# Minibinder variants against a bacterial pyrophosphokinase

The target was bacterial 2-amino-4-hydroxy-6-hydroxymethyldihydropteridine pyrophosphokinase, an enzyme of folate synthesis. Its binding site combined a helix and neighbouring strands with a loop near the C-terminus. An 86-residue minibinder covered this surface, mainly through its third helix.

Target sequence: MQHTVFISIGSNIGDRLKNCKKAIENLVNRKRIKLIKASSFYETEPWGEIAQDWFINYVVQIETTFDAKAVLNLLQSIENGFGKKRIKKGGPRIIDFDILFFDEEVIGTENLNVPHPLLHKRRFVLMPLNEIASNFVHPVLKRSVANLLKGLDDSKKVARYYNLKLTGNE

Starting binder sequence: GKPPEIESLSEKTLRKLARLVVLVALGEEGAERRLRRFVRNYSRRALRIIEEAFQRNELFLIVTAKKNGLEAAVDLAVSLLKEYAQ

Predicted starting complex, target first:
Amino acid sequence: MQHTVFISIGSNIGDRLKNCKKAIENLVNRKRIKLIKASSFYETEPWGEIAQDWFINYVVQIETTFDAKAVLNLLQSIENGFGKKRIKKGGPRIIDFDILFFDEEVIGTENLNVPHPLLHKRRFVLMPLNEIASNFVHPVLKRSVANLLKGLDDSKKVARYYNLKLTGNE
Amino acid sequence: GKPPEIESLSEKTLRKLARLVVLVALGEEGAERRLRRFVRNYSRRALRIIEEAFQRNELFLIVTAKKNGLEAAVDLAVSLLKEYAQ
């Protein structure tokens, strides 16, 4: 059975853009995964109170025959195998994946919460998600992504990341 | 002469441009420099079209090249440049 999955992807360590490009390559290299839509890259101020470097973030829509647990396991495997090592055990990850939506399902287990419980509070999720899925309705909140973004009270900076600039100074 | 616009490019020239766009997406060393040189005298409008088409579709170009081959990605890039030029 084909499932529609929205996934947020981010990196704030090393060559962030290269990491982000490699992450999607690893994900869609699976023949049961098909990339349907992808947002632009965004440069984003870290969310929360812990000091961190800024992220490159984006959102993708995929189709897959994998169920939600299998998608989670695949994403975790890619995170763990990225560069074949973590900097330290329990330390920051080179790539962060978050499952935002899995079809219109509501999943609440110890290891998996879908829709992602904080997606509607995060500009770095909603802006790229709105770029590709503005009319998608949150199955719990019953509001479109566009409506959620319009009402968002998150002052963190989020801007499209221009990684090709031909017109001279910005 | 007038700076080139995307709509005025021959199919051959458009395909050369599209190939460079794909190579930049794939991160090929030197590709961005070659692209900049190739479009050096293009209008600002043409440059913004290339930027926007790239920015919104870079990941899809990468995936298409990896799954379906470089020429498929170039075909896609040609179509995107034409679409964004409208």
């Amino acid at each position: 059975m084909q499932h529609t999955v929205f996934i947020s992807i981010g990196s704030n360590i090393g060559d962030r853009l290269k990491n982000c490009k490699k992450a999607i390559e690893n994900l869609v290299n699976r023949k049961r995964i098909k990339l349907i839509k992808a947002s632009s890259f965004y440069e984003t101020e870290p969310w929360g109170e812990i000091a961190q470097d800024w992220f490159i973030n984006y959102v993708v829509q995929i189709e897959t025959t994998f169920d939600a647990k299998a998608v989670l396991n695949l994403l975790q495997s890619i995170e763990n195998g990225f560069g074949k090592k973590r900097i330290k055990k329990g330390g920051p990850r080179i790539i962060d994946f978050d499952i935002l939506f899995f079809d219109e399902e509501v999943i609440g287990t110890e290891n998996l919460n879908v829709p992602h419980p904080l997606l509607h509070k995060r500009r770095f999720v909603l802006m790229p998600l709105n770029e590709i899925a503005s009319n998608f309705v949150h199955p719990v909140l019953k509001r479109s992504v566009a409506n959620l973004l319009k009402g968002l009270d998150d002052s963190k900076k989020v801007a499209r990341y221009y990684n090709l600039k031909l017109t001279g100074n910005e | 002469g007038k700076p080139p616009e995307i709509e005025s490019l021959s199919e051959k020239t458009l395909r050369k441009l599209a190939r460079l766009v794909v190579l930049v997406a794939l991160g090929e060393e030197g590709a961005e420099r070659r692209l900049r040189r190739f479009v050096r005298n293009y209008s600002r409008r043409a440059l913004r079209i290339i930027e926007e088409a790239f920015q919104r579709n870079e990941l899809f170009l990468i995936v298409t090249a990896k799954k379906n081959g470089l020429e498929a990605a170039v075909d896609l890039a040609v179509s995107l440049l034409k679409e964004y030029a409208q």

All structures and binding outcomes here were computed, and none was measured.

## Trial 1: Gln55His

Binder Gln55, on helix 3, lay against target Ser40 and Tyr162 and hydrogen-bonded to the backbone of Tyr161. With histidine, the design was predicted to bind better, and the mutation was kept. His55 touched target Tyr162 and Leu164 and hydrogen-bonded to the backbones of Asn163 and Leu164, while its own backbone bonded to Ser40. This arrangement probably held the target's loop more securely.

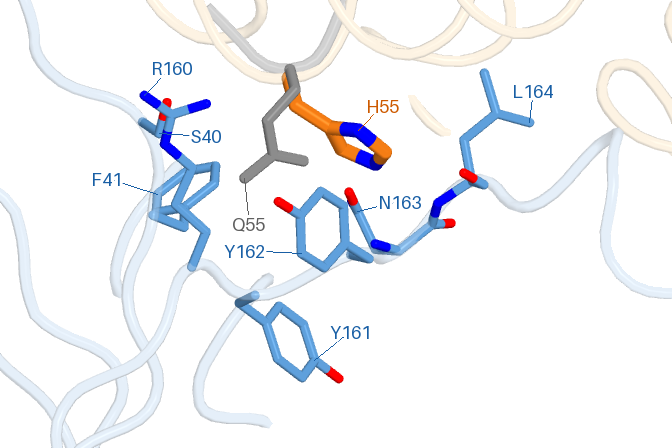
Gln55His near target Ser40 and Tyr161 to Leu164, with the old side chain gray, the new one orange and target residues blue. Dashes in these pictures mark polar contacts in a single prediction; a bond that most other predictions lack is treated as absent in the text.

## Trial 2: His55Tyr + Ile62Glu

Binder His55 held the loop, while Ile62 rested on target Lys21 and Glu25. Computed binding went down, and the pair was dropped. Tyr55 kept most of the histidine's contacts but lacked the bond to target Asn163. Glu62 brought a negative charge close to target Glu25, making repulsion a plausible cause, although neither mutation was tested alone.

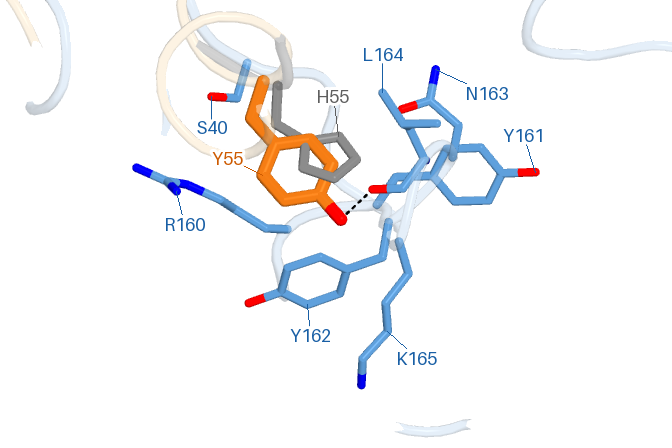
His55Tyr with target Ser40 and Arg160 to Lys165.

## Trial 3: Glu32Val

On binder helix 2, Glu32 leaned against target Leu164. Predicted affinity was about the same with valine, which was not adopted. Val32 only grazed that leucine, and binder Leu59 gained contact with target Ile24. The glutamate's contact seemed to contribute little.

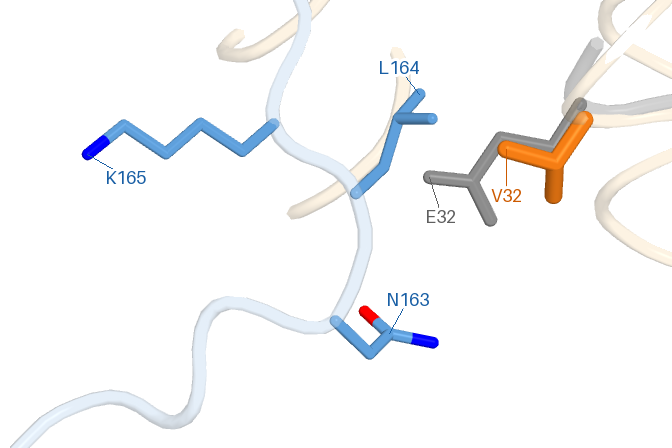
Glu32Val beside target Asn163, Leu164 and Lys165.

## Trial 4: Glu51Met + Glu58Lys

Binder Glu51 lay along target Lys165 to Thr167, hydrogen-bonding to Leu166 and Thr167. Binder Glu58 formed a salt bridge with target Lys21, bonded to Asn163 and touched Phe41. The variant was predicted to bind far worse and was discarded. It could not be placed reliably on the target, so its contacts were unknown. Reversing the charge opposite target Lys21 was a likely cause, but the paired change left this unproven.

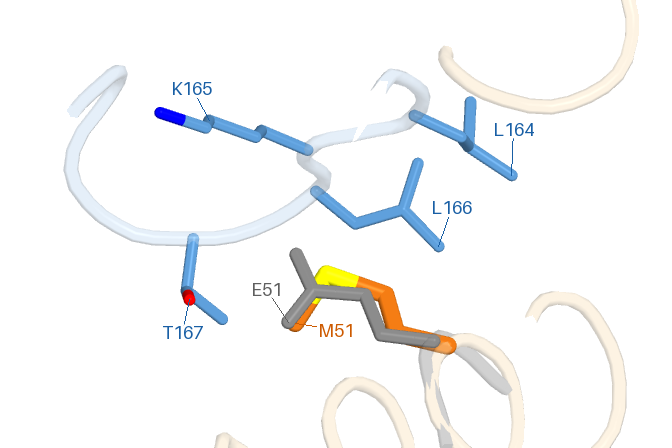
Glu51Met with target Leu164 to Thr167.

## Trial 5: Leu59Ile

Binder Leu59 sat in a hydrophobic patch formed by target Ala38, Phe41 and Tyr58. Predicted affinity was higher with isoleucine, which joined His55 in the best design so far. Ile59 retained those neighbours and also reached target Ile24. Branching closer to the backbone probably suited the shape of the patch.

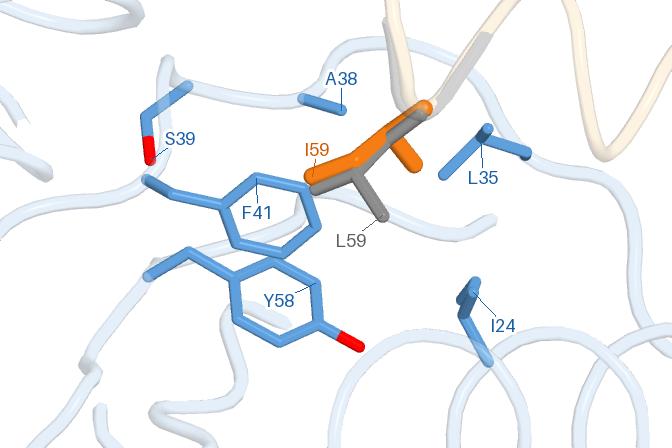
Leu59Ile among target Ile24, Ala38, Phe41 and Tyr58.

## Trial 6: Arg48Tyr

Binder Arg48 made only glancing contact with target Thr167. Computed binding hardly moved, so arginine stayed. Tyr48 found no lasting partner on the target, suggesting that this position lay outside the working interface.

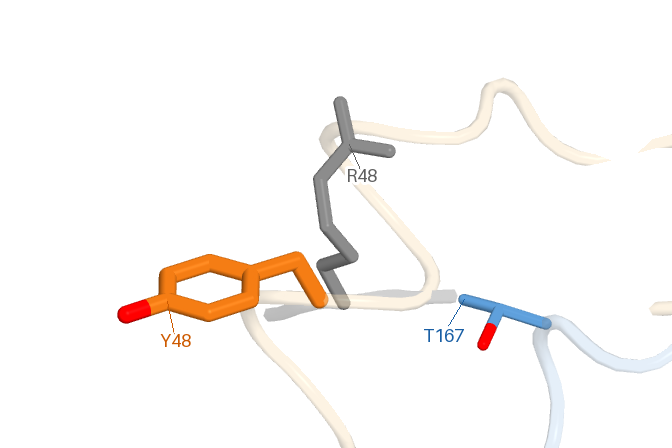
Arg48Tyr and target Thr167.

## Trial 7: Phe60Met + Ile62Leu

Binder Phe60 covered the target strand at Leu35, Ile36 and Lys37, and binder Ile62 met target Lys21 and Glu25. Computed binding went up, and both mutations were carried forward.

Met60 touched target Leu35 and Lys37, while Leu62 kept the isoleucine's partners. Nearby, binder Val63 reached target Ile24 and binder Lys66 formed a salt bridge with target Glu25, although His55 lost its bond to target Asn163. Helix 3 may have settled more favorably against the target helix, but neither mutation could be credited separately.

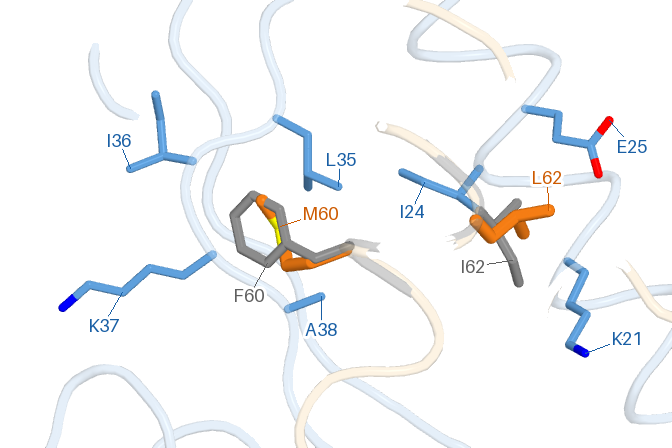
Phe60Met + Ile62Leu with target Lys21, Ile24, Glu25 and Leu35 to Ala38.

## Trial 8: Glu51Ala + Lys66Arg

Binder Glu51 hydrogen-bonded to target Leu166 and Thr167, and binder Lys66 paired with target Glu25. The variant was predicted to bind about as well as the best design so far and was not kept.

Arg66 preserved the salt bridge, whereas Ala51 lost the hydrogen bonds and scarcely reached target Leu166. Binder Val39 also lost contact with that leucine, while His55 regained its bond to target Asn163. Glu51 appeared less important than its contacts suggested, unless the other changes compensated.

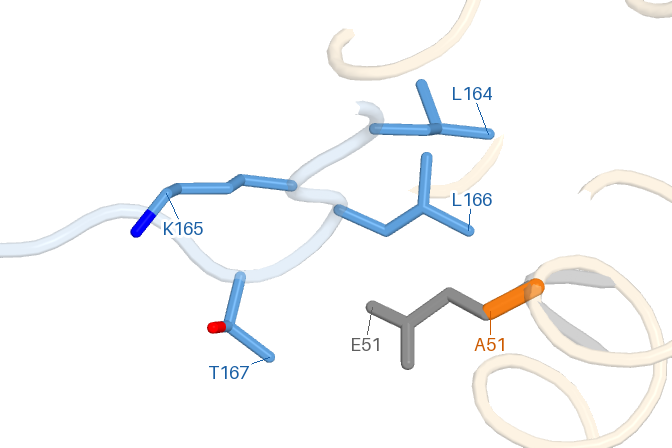
Glu51Ala alongside target Leu164 to Thr167.

## Trial 9: Val63Phe

Binder Val63 nestled among target Ile24, Val28 and Leu35. Phenylalanine lowered predicted affinity, and valine was retained. The ring kept those contacts and added target Glu25, but binder Leu62 lost its contact with that glutamate, and binder Lys67 lost its hydrogen bond to the backbone of target Val28. The extra bulk probably displaced neighbouring side chains.

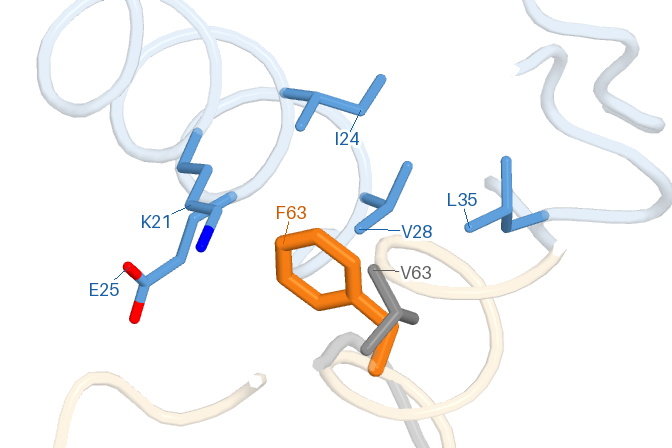
Val63Phe among target Ile24, Glu25, Val28 and Leu35.

## Trial 10: His55Asn

Binder His55 touched target Tyr162 and Leu164 and bonded to Ser40 and the loop backbone. Asparagine left computed binding essentially unchanged, and histidine stayed. Asn55 bonded to target Ser40, Asn163 and Leu164 much as histidine had, but no longer packed against Leu164. Binder Leu35 and Val39 also lost contact with target Leu166. Hydrogen bonding to the loop thus seemed more important at position 55 than having a ring.

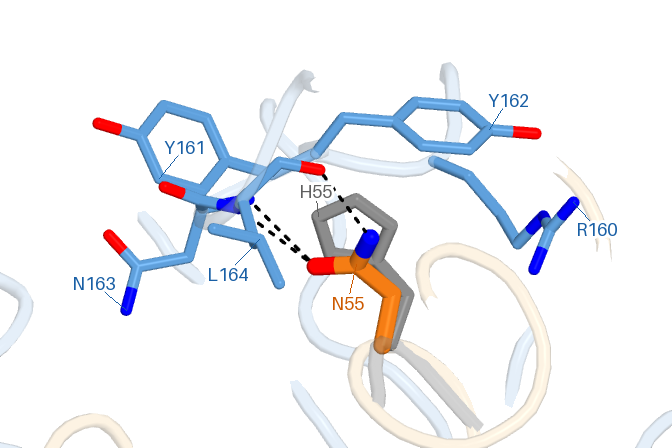
His55Asn beside target Arg160 to Leu164.

## Trial 11: Leu35Phe + Glu51Asn

The binder's Leu35, on helix 2, contacted target Leu164 and Leu166, while its Glu51 bonded to target Leu166 and Thr167. This pair was predicted to bind worse and was set aside. Phe35 kept the same partners, Asn51 touched only target Tyr162, and binder Val39 lost contact with target Leu166. Since Glu51's bonds had been lost without evident cost in trial 8, crowding by the ring or a poor fit of asparagine seemed more likely explanations.

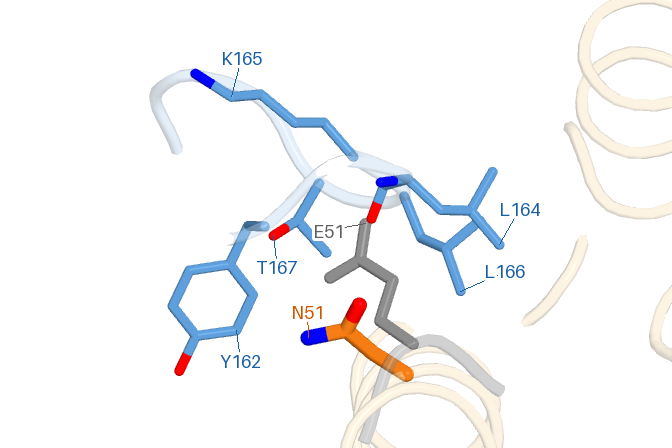
Glu51Asn with target Tyr162 and Leu164 to Thr167.

## Trial 12: Phe54Trp + Met60Glu

Binder Phe54 rested on target Leu164, and binder Met60 on target Leu35 and Lys37. Computed binding went down, so neither mutation was kept.

Trp54 added contact with target Asn163, to which His55 also bonded, but Glu60 merely brushed target Leu35 and Ile36. Binder Val39 and Val63 lost contact with target Leu166 and Ile24, respectively. A carboxylate probably suited the largely nonpolar strand surface poorly, though the larger tryptophan may have contributed.

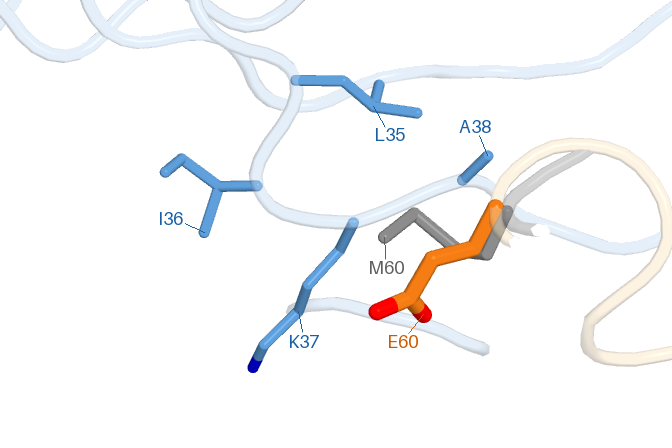
Met60Glu near target Leu35 to Ala38.

## Trial 13: Glu51Leu

Binder Glu51, which touched target Lys165 and bonded to Leu166 and Thr167, was here changed alone. Predicted affinity stayed about level, and glutamate remained. Leu51 made no hydrogen bonds to the target but lay against its Leu164 and Leu166. As with alanine, the polar contacts appeared dispensable, and here hydrophobic contact may have offset any loss.

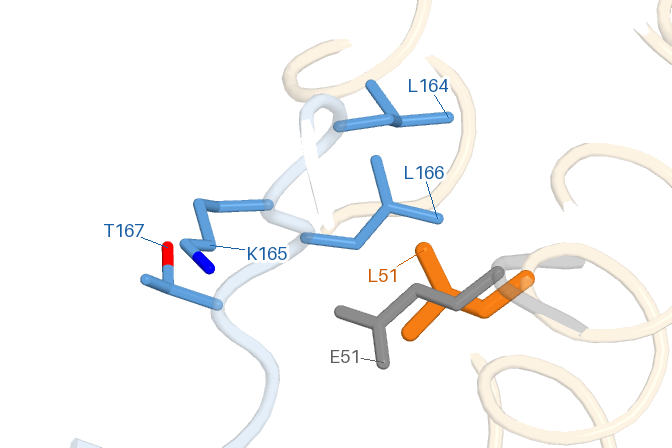
Glu51Leu beside target Leu164 to Thr167.

## Trial 14: Leu62Val + Lys67Thr

Binder Leu62 contacted target Lys21 and Glu25, while binder Lys67 touched target Val28 and bonded to its backbone. There was little change in computed binding, and the pair was not adopted. Val62 kept the leucine's partners, but Thr67 hardly reached target Val28. Binder Lys66 lost its salt bridge, and binder Ile59 gained contact with target Lys21. The polar links at this end of helix 3 were probably secondary.

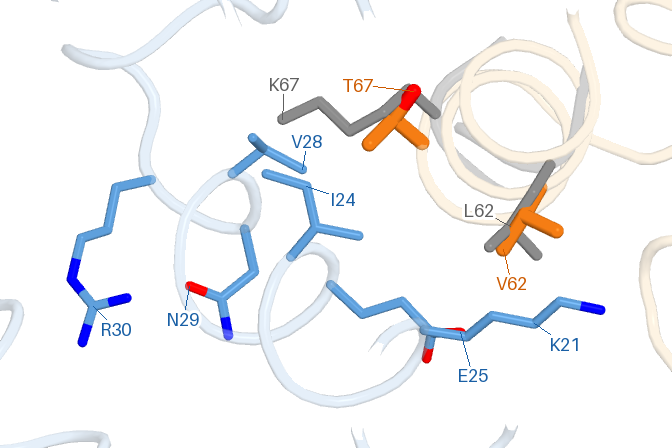
Leu62Val + Lys67Thr with target Lys21, Glu25 and Val28.

## Trial 15: Arg44His

Binder Arg44 just skimmed target Thr167. The histidine variant was predicted to bind about equally well and was not carried forward. His44 made similarly faint contact, consistent with a peripheral position.

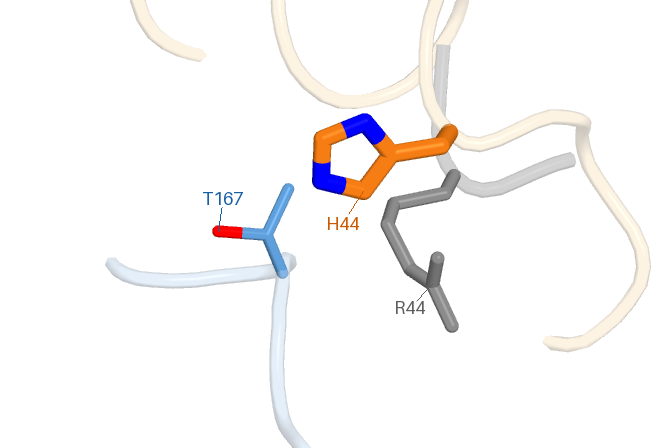
Arg44His and target Thr167.

## The best design and what the predictions favored

The best design overall came from trial 7 and carried Gln55His + Leu59Ile + Phe60Met + Ile62Leu. It was predicted to bind far better than the start, with a confidently modelled interface.

Final binder sequence: GKPPEIESLSEKTLRKLARLVVLVALGEEGAERRLRRFVRNYSRRALRIIEEAFHRNEIMLLVTAKKNGLEAAVDLAVSLLKEYAQ

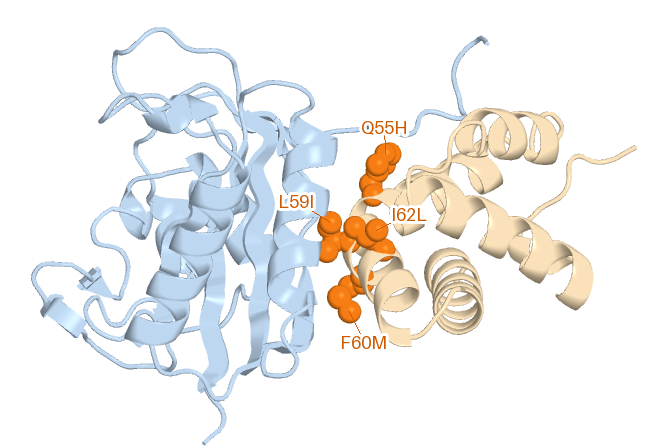
The final complex, with the target pale blue, the binder pale orange and side chains that differ from the start as orange spheres.

The predictions favored a hydrophobic face of moderate bulk on binder helix 3. This meant isoleucine at 59 against target Ile24, Ala38, Phe41 and Tyr58, a compact valine at 63, and methionine at 60 together with leucine at 62. At binder position 55, they favored histidine or asparagine, both able to hydrogen-bond to the target's loop backbone.

Binder Leu35 and Phe54 covered the leucines of that loop, and binder Glu58 supplied a negative charge opposite target Lys21, although each was tested only in a pair. Binder positions 32, 44 and 48 tolerated the replacements tried, and 51 accepted nonpolar side chains.

The predictions argued against a bulky ring at binder position 63. Less certainly, because these mutations came in pairs, they also disfavored a positive charge at 58, a negative charge at 60 or 62, and larger aromatic side chains at 35, 54 or 55.